Shaping a minibinder against an iron-sulfur cluster biosynthesis protein

The surface our binder covers is made of short stretches of strand and the loops beside them. On one side, an isoleucine and a proline form a nonpolar patch flanked by arginines. On the other, a loop rich in glycine and cysteine runs between a pair of aspartates and an asparagine. This surface belongs to our target, an iron-sulfur cluster biosynthesis family protein from Bacillaceae.

Target sequence: MNIEWTESAIKKVSEKIGEKKGHITLKYDTDGCGCAVNGVTALWFADEYEKDAEKIDTNYLPVYMEKSKQIFMDDRMKIDFLPEVNSFQLRSANGILNPRMSFFERKKSGSAFY

Starting minibinder, 79 residues: NEEEEKKSELRSLYRQFKPIAKYLLKHLKDEEYKQWAEKNYRQIRNLFRNGEYEKISVHGFEQLLQIFKSIYEDHLKNQ

Structure prediction before any mutation:
Amino acid sequence: MNIEWTESAIKKVSEKIGEKKGHITLKYDTDGCGCAVNGVTALWFADEYEKDAEKIDTNYLPVYMEKSKQIFMDDRMKIDFLPEVNSFQLRSANGILNPRMSFFERKKSGSAFY
Amino acid sequence: NEEEEKKSELRSLYRQFKPIAKYLLKHLKDEEYKQWAEKNYRQIRNLFRNGEYEKISVHGFEQLLQIFKSIYEDHLKNQ
């Protein structure tokens, strides 16, 4: 599995995280019983790893992803940032995986930043 | 009860979702966006048609609806 960040995405993430220490996780959010309505991907920046996360090498910061969720992804993916809608996007060779992907930061309380 | 509350919430979300999804499928010109929207619309529609509400995450569907709304709003801006 390989992830490429576009220059736009690198710039935006660098602006958001600044000098903060932490890790980027690609989360595929499935609520409740693990039932499959298509979960929506999101990026999370936090200082702790998720349990069972696997490191994915990139051209920028590494991305971590829970092993059990990788079956919903493609082997080669691209993370872009679209300034006109202020949103990230996740793509693959097979098309768009998430056209409007959020980026969250974990506070000390575990609350998301928006 | 909780099951009836979830079903009611899902129906309210679908009422918002369906017209937006159908509009985008008719008017979007970007084929990758259109294919993404069609895949997700058909999956949700089929779950509703089959009464498989237990397979629908309220949180996941809310997130999906927000994405459809964002694409819809962007499309209207650029007409």
């Amino acid at each position: 599995m390989n992830i490429e960040w576009t220059e736009s995405a690198i710039k935006k993430v660098s602006e958001k995280i600044g000098e903060k220490k932490g890790h980027i996780t690609l989360k595929y959010d499935t609520d409740g019983c693990g039932c499959a309505v298509n979960g929506v991907t999101a990026l999370w920046f936090a200082d702790e790893y998720e349990k069972d996360a696997e490191k994915i090498d990139t051209n920028y910061l590494p991305v971590y992803m829970e092993k059990s969720k990788q079956i919903f992804m493609d082997d080669r993916m691209k993370i872009d940032f679209l300034p006109e809608v202020n949103s990230f996007q996740l793509r693959s060779a097979n098309g768009i995986l998430n056209p409007r992907m959020s980026f969250f930061e974990r506070k000390k309380s575990g609350s998301a930043f928006y | 009860n909780e099951e009836e509350e979830k079903k009611s919430e899902l129906r309210s979300l679908y009422r918002q979702f369906k017209p937006i999804a159908k509009y985008l499928l008719k008017h979007l010109k970007d084929e990758e966006y259109k294919q993404w929207a069609e895949k997700n619309y058909r999956q949700i529609r089929n779950l509703f048609r089959n009464g498989e509400y237990e397979k629908i995450s309220v949180h996941g569907f809310e997130q999906l609806l927000q994405i459809f709304k964002s694409i819809y709003e962007d499309h209207l801006k650029n007409q």

The binder meets the target with its second and third helices and the loop joining them. We compare each mutant with the parent sequence, meaning the best design so far. Replacements are always in the binder, and the partners they touch are always in the target. All structures and outcomes here are model predictions, untested by experiment.

1. With I44L, L47P, E54H and H59Y, the binder's predicted hold on the target is essentially unchanged. Tyr59 rests against the target's Asp29 and Asp31, Leu44 meets Asn38, and the backbone of binder Ser57 gains a hydrogen bond to that asparagine. The added contacts bring no clear benefit, so we keep the starting design.

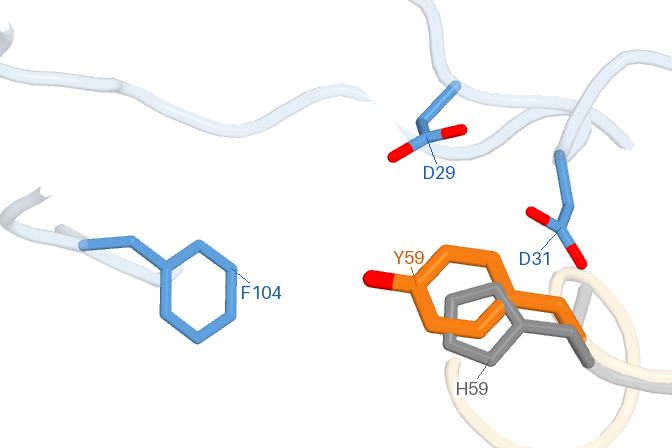
H59Y beside target Asp29 and Asp31, with the old side chain gray, the new one orange and target residues blue. These views use one predicted model apiece and draw its polar contacts as dashes; the text counts only contacts that most of the models share.

2. Consider E32W, E54Q, I71L and D74Y, which are predicted to worsen binding greatly. In the parent sequence, Glu32 and Asp74 form salt bridges with the target's Arg91 and Arg100, respectively. Exchanging both acids for bulky aromatics may be costly, but the mutant cannot be placed reliably enough to tell.

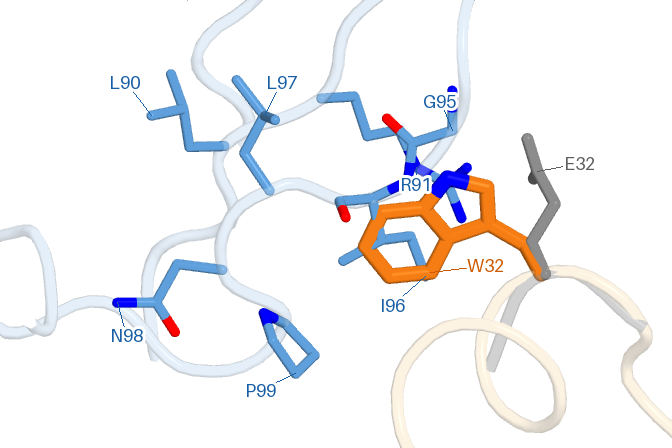
E32W near target Arg91 and Ile96, with the mutant laid onto the parent's pose.

3. Bearing Y33F, L47M and D74K, the binder is expected to bind far less strongly. Phenylalanine lacks the hydroxyl through which Tyr33 bonds to target Gln89 and Arg100, while Lys74 puts a positive charge where an acid paired with Arg100. Either could hurt, though no trustworthy arrangement of the complex emerges.

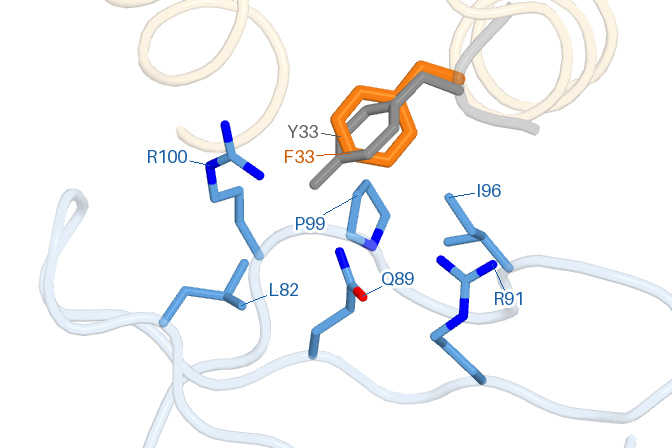
Y33F among target Gln89, Ile96, Pro99 and Arg100.

4. Given Y33H, Q43F, S57A and I67L, the mutant is expected to fall far short of the parent sequence. His33 still touches target Ile96 but lacks the tyrosine's hydrogen bonds, and neither it nor Leu67 covers Pro99. Binder Ser70 also lets go of Arg100. Packing by Phe43 on Val37 and Asn38 apparently cannot compensate.

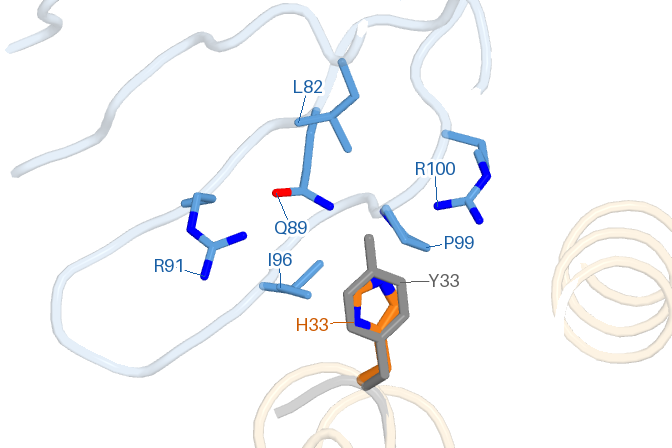
Y33H with target Gln89, Ile96, Pro99 and Arg100.

5. The computed affinity conferred by N40S, S57G, S70M and I71G trails that of the parent sequence badly. Gly71 has no side chain to cover target Pro99 and Arg100, and Met70 loses the serine's hydrogen bond to Arg100. Even the binder's unchanged Tyr33 loses its hydrogen bonds, suggesting that this whole patch loosens.

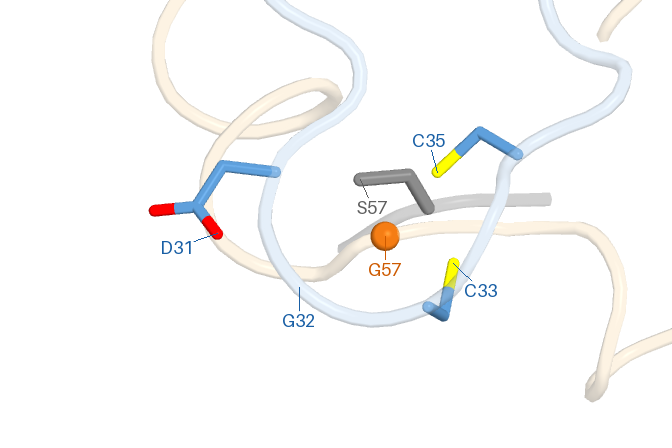
S57G beside target Asp31, Gly32 and Cys33.

6. Here Y33K, I44M and S57R lower predicted binding sharply. Lys33 removes the ring lying on target Ile96 and Pro99 and introduces a positive charge near the arginines. That seems a poor match, although the mutant's position is too uncertain to read new contacts.

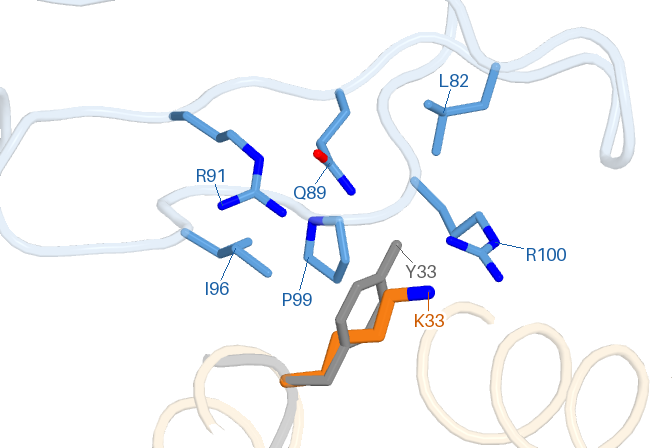
Y33K near target Arg91, Ile96, Pro99 and Arg100, overlaid on the parent's pose.

7. With G60A and F61L, the modelled hold on the target tightens. In the third helix, Gly60 only grazed target Val40, whereas Ala60 nestles against Asn38 and Gly39; Leu61 merely brushes Asn38. Nearby, binder Gln43 gains a hydrogen bond to the Val37 backbone, Ile44 meets Asn38, and Ser57 meets Thr30. Alanine may fill a small gap while steadying the helix, though its share cannot be separated from leucine's. Both replacements are carried forward.

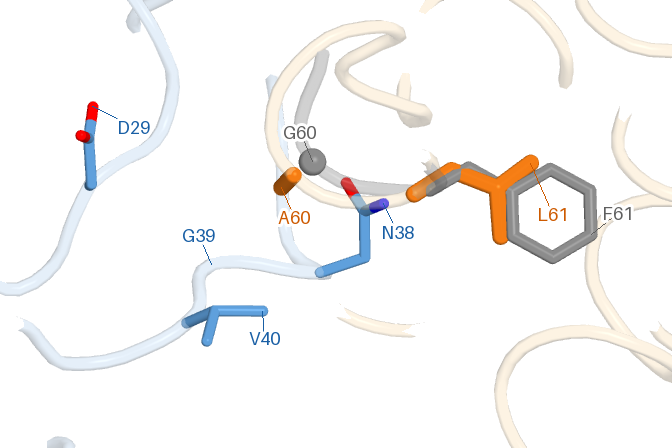
G60A and F61L beside target Asn38, Gly39 and Val40.

8. Consider Y33F, L64F and I67V, which worsen computed binding. Phe64 spreads across the target from Val37 to Val40, where leucine hardly reached, and Val67 retains Pro99 and Arg100. Phe33, however, keeps only Pro99, giving up Ile96 and the hydrogen bonds to Gln89 and Arg100. Those losses may outweigh the extra packing.

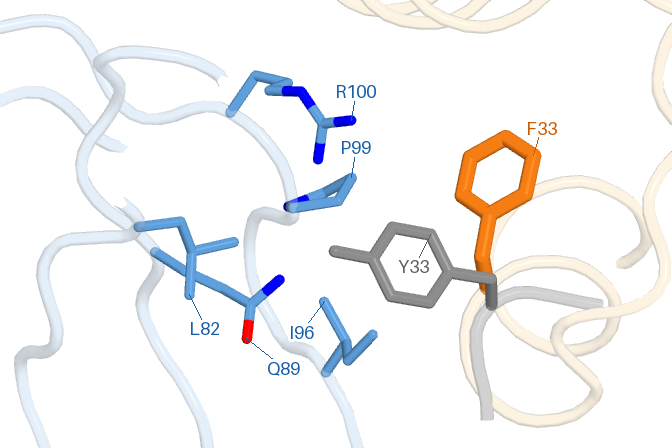
Y33F facing target Gln89, Ile96, Pro99 and Arg100.

9. Bearing Q43K, L64N and I71V, the binder is predicted to bind more strongly. Asn64 adds a hydrogen bond to target Asn38, an amide pairing unavailable to leucine. Lys43 preserves the bond to the Val37 backbone, and the smaller Val71 still covers Pro99 and Arg100. The new polar contact may help, even as binder Trp36 and His59 lose hydrogen bonds. All three replacements enter the parent sequence.

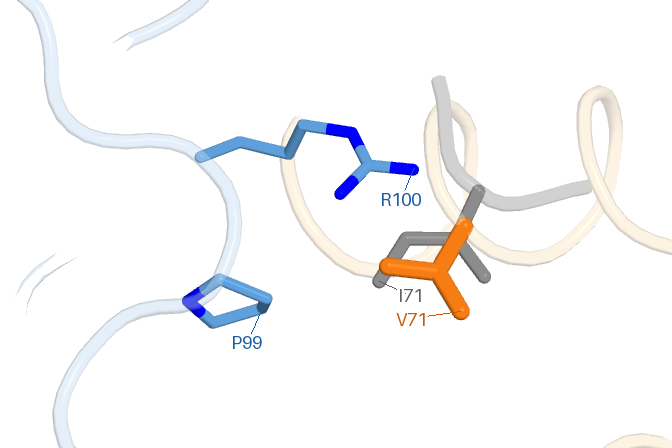
I71V against target Pro99 and Arg100.

10. Given K55W, A60D, I67Y and V71W, the mutant is expected to bind far more weakly than the parent sequence. Large aromatics replace the compact side chains over target Pro99 and Arg100, and an acid replaces the alanine against Asn38. Crowding and a poorly accommodated charge are plausible causes, but there is no dependable structure to check.

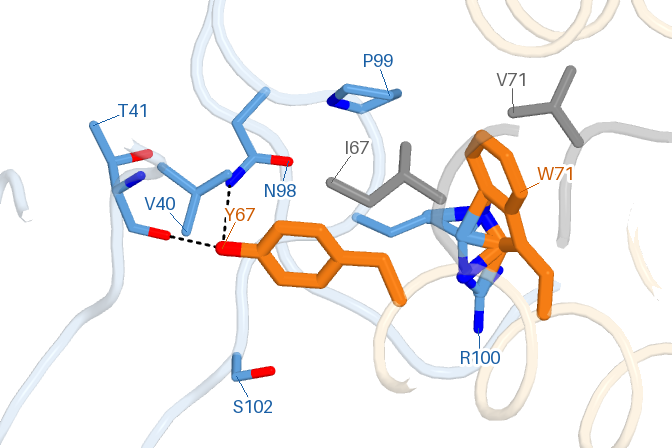
I67Y and V71W near target Val40, Pro99 and Arg100.

11. The predicted affinity conferred by K55Y, L61M, S70L and D74N roughly equals that of the parent sequence, which we keep. In the binder's loop, Tyr55 retains the backbone hydrogen bond with target Val37 and adds contact with Cys35. Meanwhile, positions 33 and 70 lose their hydrogen bonds to Arg100, and position 74 its salt bridge. These links appear dispensable here, or else offset by gains.

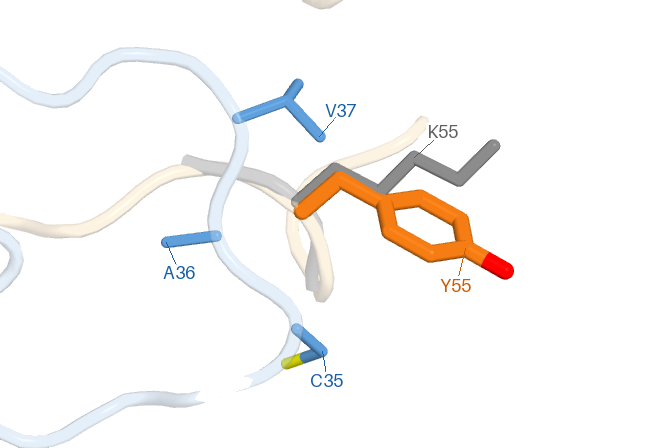
K55Y alongside target Cys35, Ala36 and Val37.

12. Here E32D, A60L, Q63N and I67Y lower modelled binding. Asp32 and Asn63 keep their predecessors' partners, Leu60 reaches more of the target loop, and Tyr67 bonds to Asn98. Yet binder Lys43 and Lys55 lose their bonds to the Val37 backbone, and Tyr33 leaves Pro99. The larger side chains may win contacts by displacing better ones.

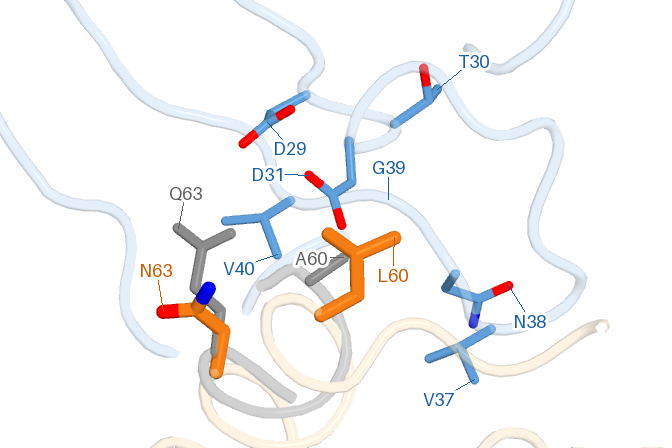
A60L and Q63N with target Thr30, Asp31, Val37 and Val40.

13. With H59N and N64E, the predicted hold stays about the same. Asn59 scarcely reaches target Asp31, where histidine rested, and Glu64 gives up the hydrogen bond to Asn38. This cautions us against crediting that bond alone for the gain in mutant 9. The parent sequence stands.

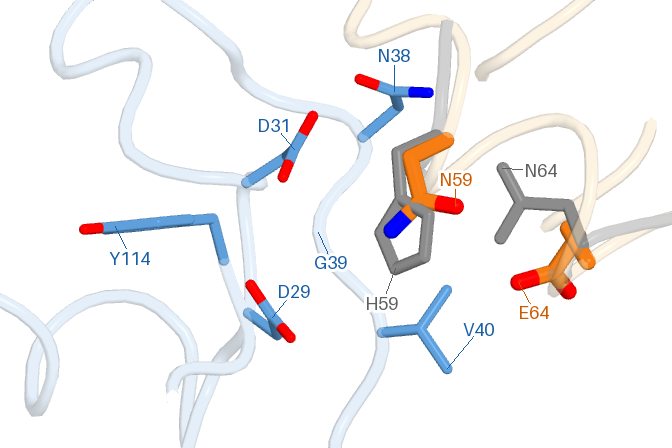
H59N and N64E near target Asp31, Asn38 and Val40.

14. Consider L10A, E32D, Q63G and S70Q, which together improve predicted binding. Ala10, in the first helix, makes no lasting target contact. Asp32 keeps the salt bridge to Arg91, Gly63 largely withdraws from Val40, and Gln70 lies against Arg100 without serine's hydrogen bond. The gains appear elsewhere: binder His59 bonds to Asp29 and meets Tyr114, while Asn64 adds a bond to the Asn38 backbone. Perhaps removing the side chain at 63 lets its neighbours settle closer. We carry all four forward.

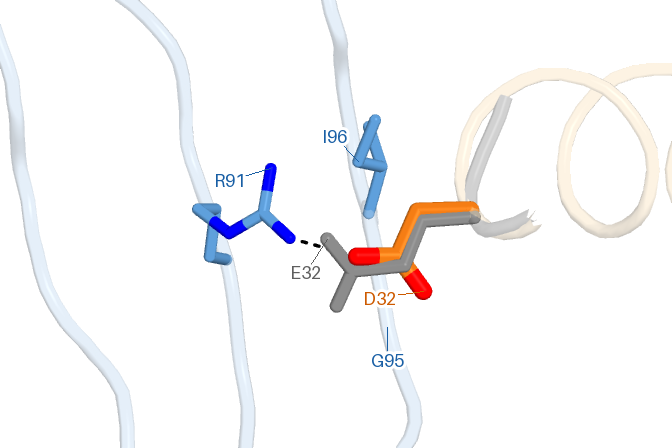
E32D beside target Arg91 and Ile96.

15. Bearing Y33L, W36M and H59Y, the binder is computed to bind much less strongly. Both aromatic rings over target Ile96 and Pro99 disappear, as does the histidine bonding to Asp29 and the Ala112 backbone. Tyr59 was tolerated in mutant 1, but histidine now has more contacts to lose. With no reliable placement, we cannot divide the blame.

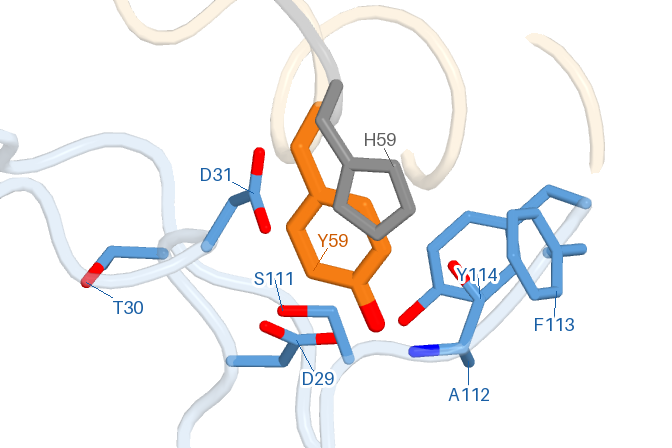
H59Y near target Asp29, Ala112 and Tyr114, superimposed on the parent's pose.

16. Given E54D, H59K and N64Q, the mutant is expected to fall short of the parent sequence. Of the histidine's target partners, Lys59 retains only Asp31. Gln64 rests on Val40 instead of bonding to Asn38, and Asp54 makes no persistent contact. Positions 59 and 64 have gained hydrogen bonds since mutant 13, which may explain why replacing them now seems costly.

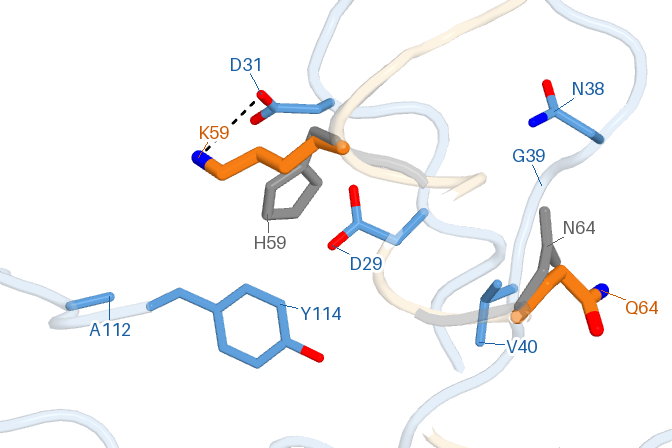
H59K and N64Q with target Asp29, Asp31, Asn38 and Val40.

17. The modelled affinity conferred by N40P, F48I and H59K trails that of the parent sequence. This time Lys59 forms a salt bridge with target Asp29, but it still misses Ala112 and Tyr114. Binder Lys43, Leu47 and Lys55 all lose interactions with Val37. Proline could distort the second helix, so the lysine need not be solely responsible.

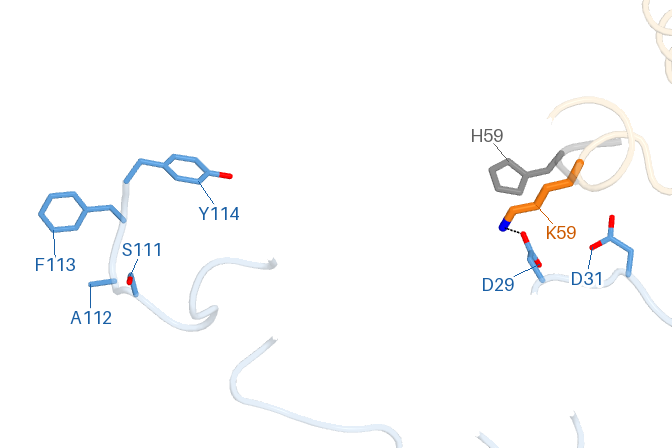
H59K among target Asp29, Asp31, Ala112 and Tyr114.

18. Here E54K, S57V, A60Y and L61A lower expected binding steeply. The binder shifts, and none of the new residues holds a stable contact. Gone are the bonds from Ser57 to target Thr30 and Asn38, and the fit of Ala60 against Asn38 and Gly39. Tyrosine may simply be too large for that space.

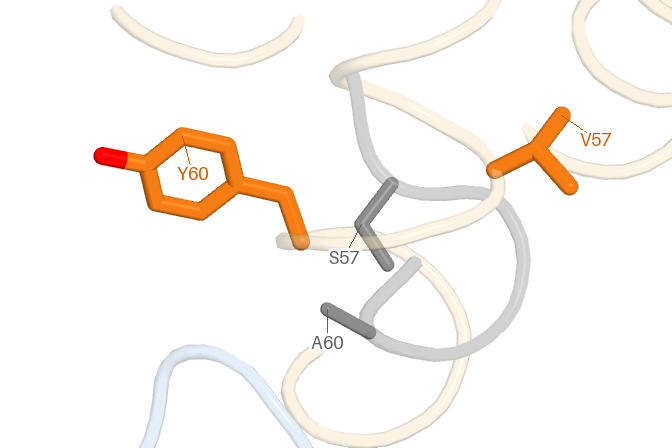
S57V and A60Y, with the old binder laid onto the new pose and no target residue near enough to draw.

19. With K55A, A60R and G63A, the predicted hold loosens. Arg60 bonds to target Asn38 and the backbones of Thr30 and Cys35, while Ala63 meets Val40. However, binder Ser57 loses Thr30, and positions 43 and 55 lose their bonds to Val37. Again, a long side chain at 60 seems to gain contacts at its neighbours' expense.

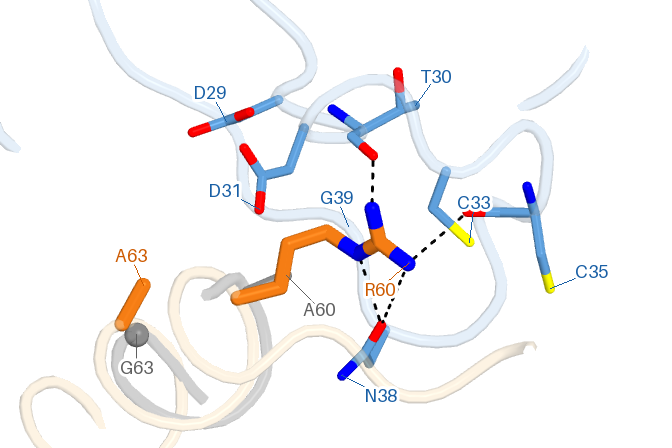
A60R and G63A near target Thr30, Asp31, Cys35 and Asn38.

The best design overall is mutant 14, predicted to bind far better than the start, with a confidently modelled interface. It carries L10A, E32D, Q43K, G60A, F61L, Q63G, L64N, S70Q and I71V.

Final sequence: NEEEEKKSEARSLYRQFKPIAKYLLKHLKDEDYKQWAEKNYRKIRNLFRNGEYEKISVHALEGNLQIFKQVYEDHLKNQ

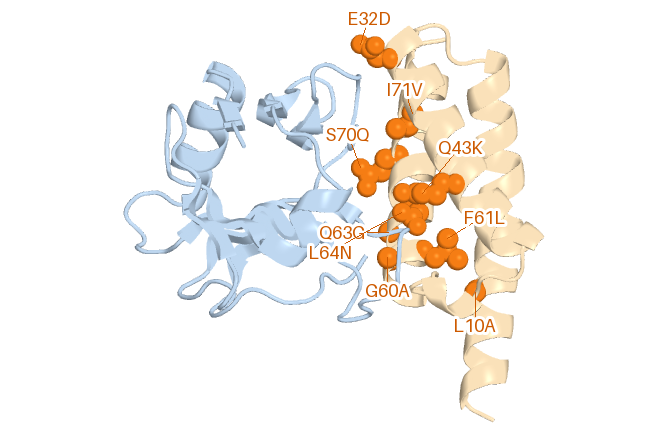
The whole final complex, with the target pale blue, the binder pale orange and side chains that differ from the start as orange spheres.

So what does this target want? Every mutant combines replacements, so preferences at single positions remain inferences. Over target Ile96 and Pro99, the predictions favor the binder's aromatic Tyr33 and Trp36, supported by compact, branched side chains at 67 and 71. Tyrosine supplies both a ring and a hydroxyl for Gln89 and Arg100, and every mutant lacking it fares worse. Acids at binder positions 32 and 74 complement the target's arginines, although neutral Asn74 is tolerated in one combination.

Along the target stretch from Asp29 to Val40, the predictions favor a close fit with hydrogen bonds to the backbone. On the binder, that means small residues at 57, 60 and 63, histidine at 59, asparagine at 64, and intact bonds from positions 43 and 55 to target Val37. They argue against bulk or charge at 60, large aromatics at 67 and 71, and any extra contact bought by pulling this network apart.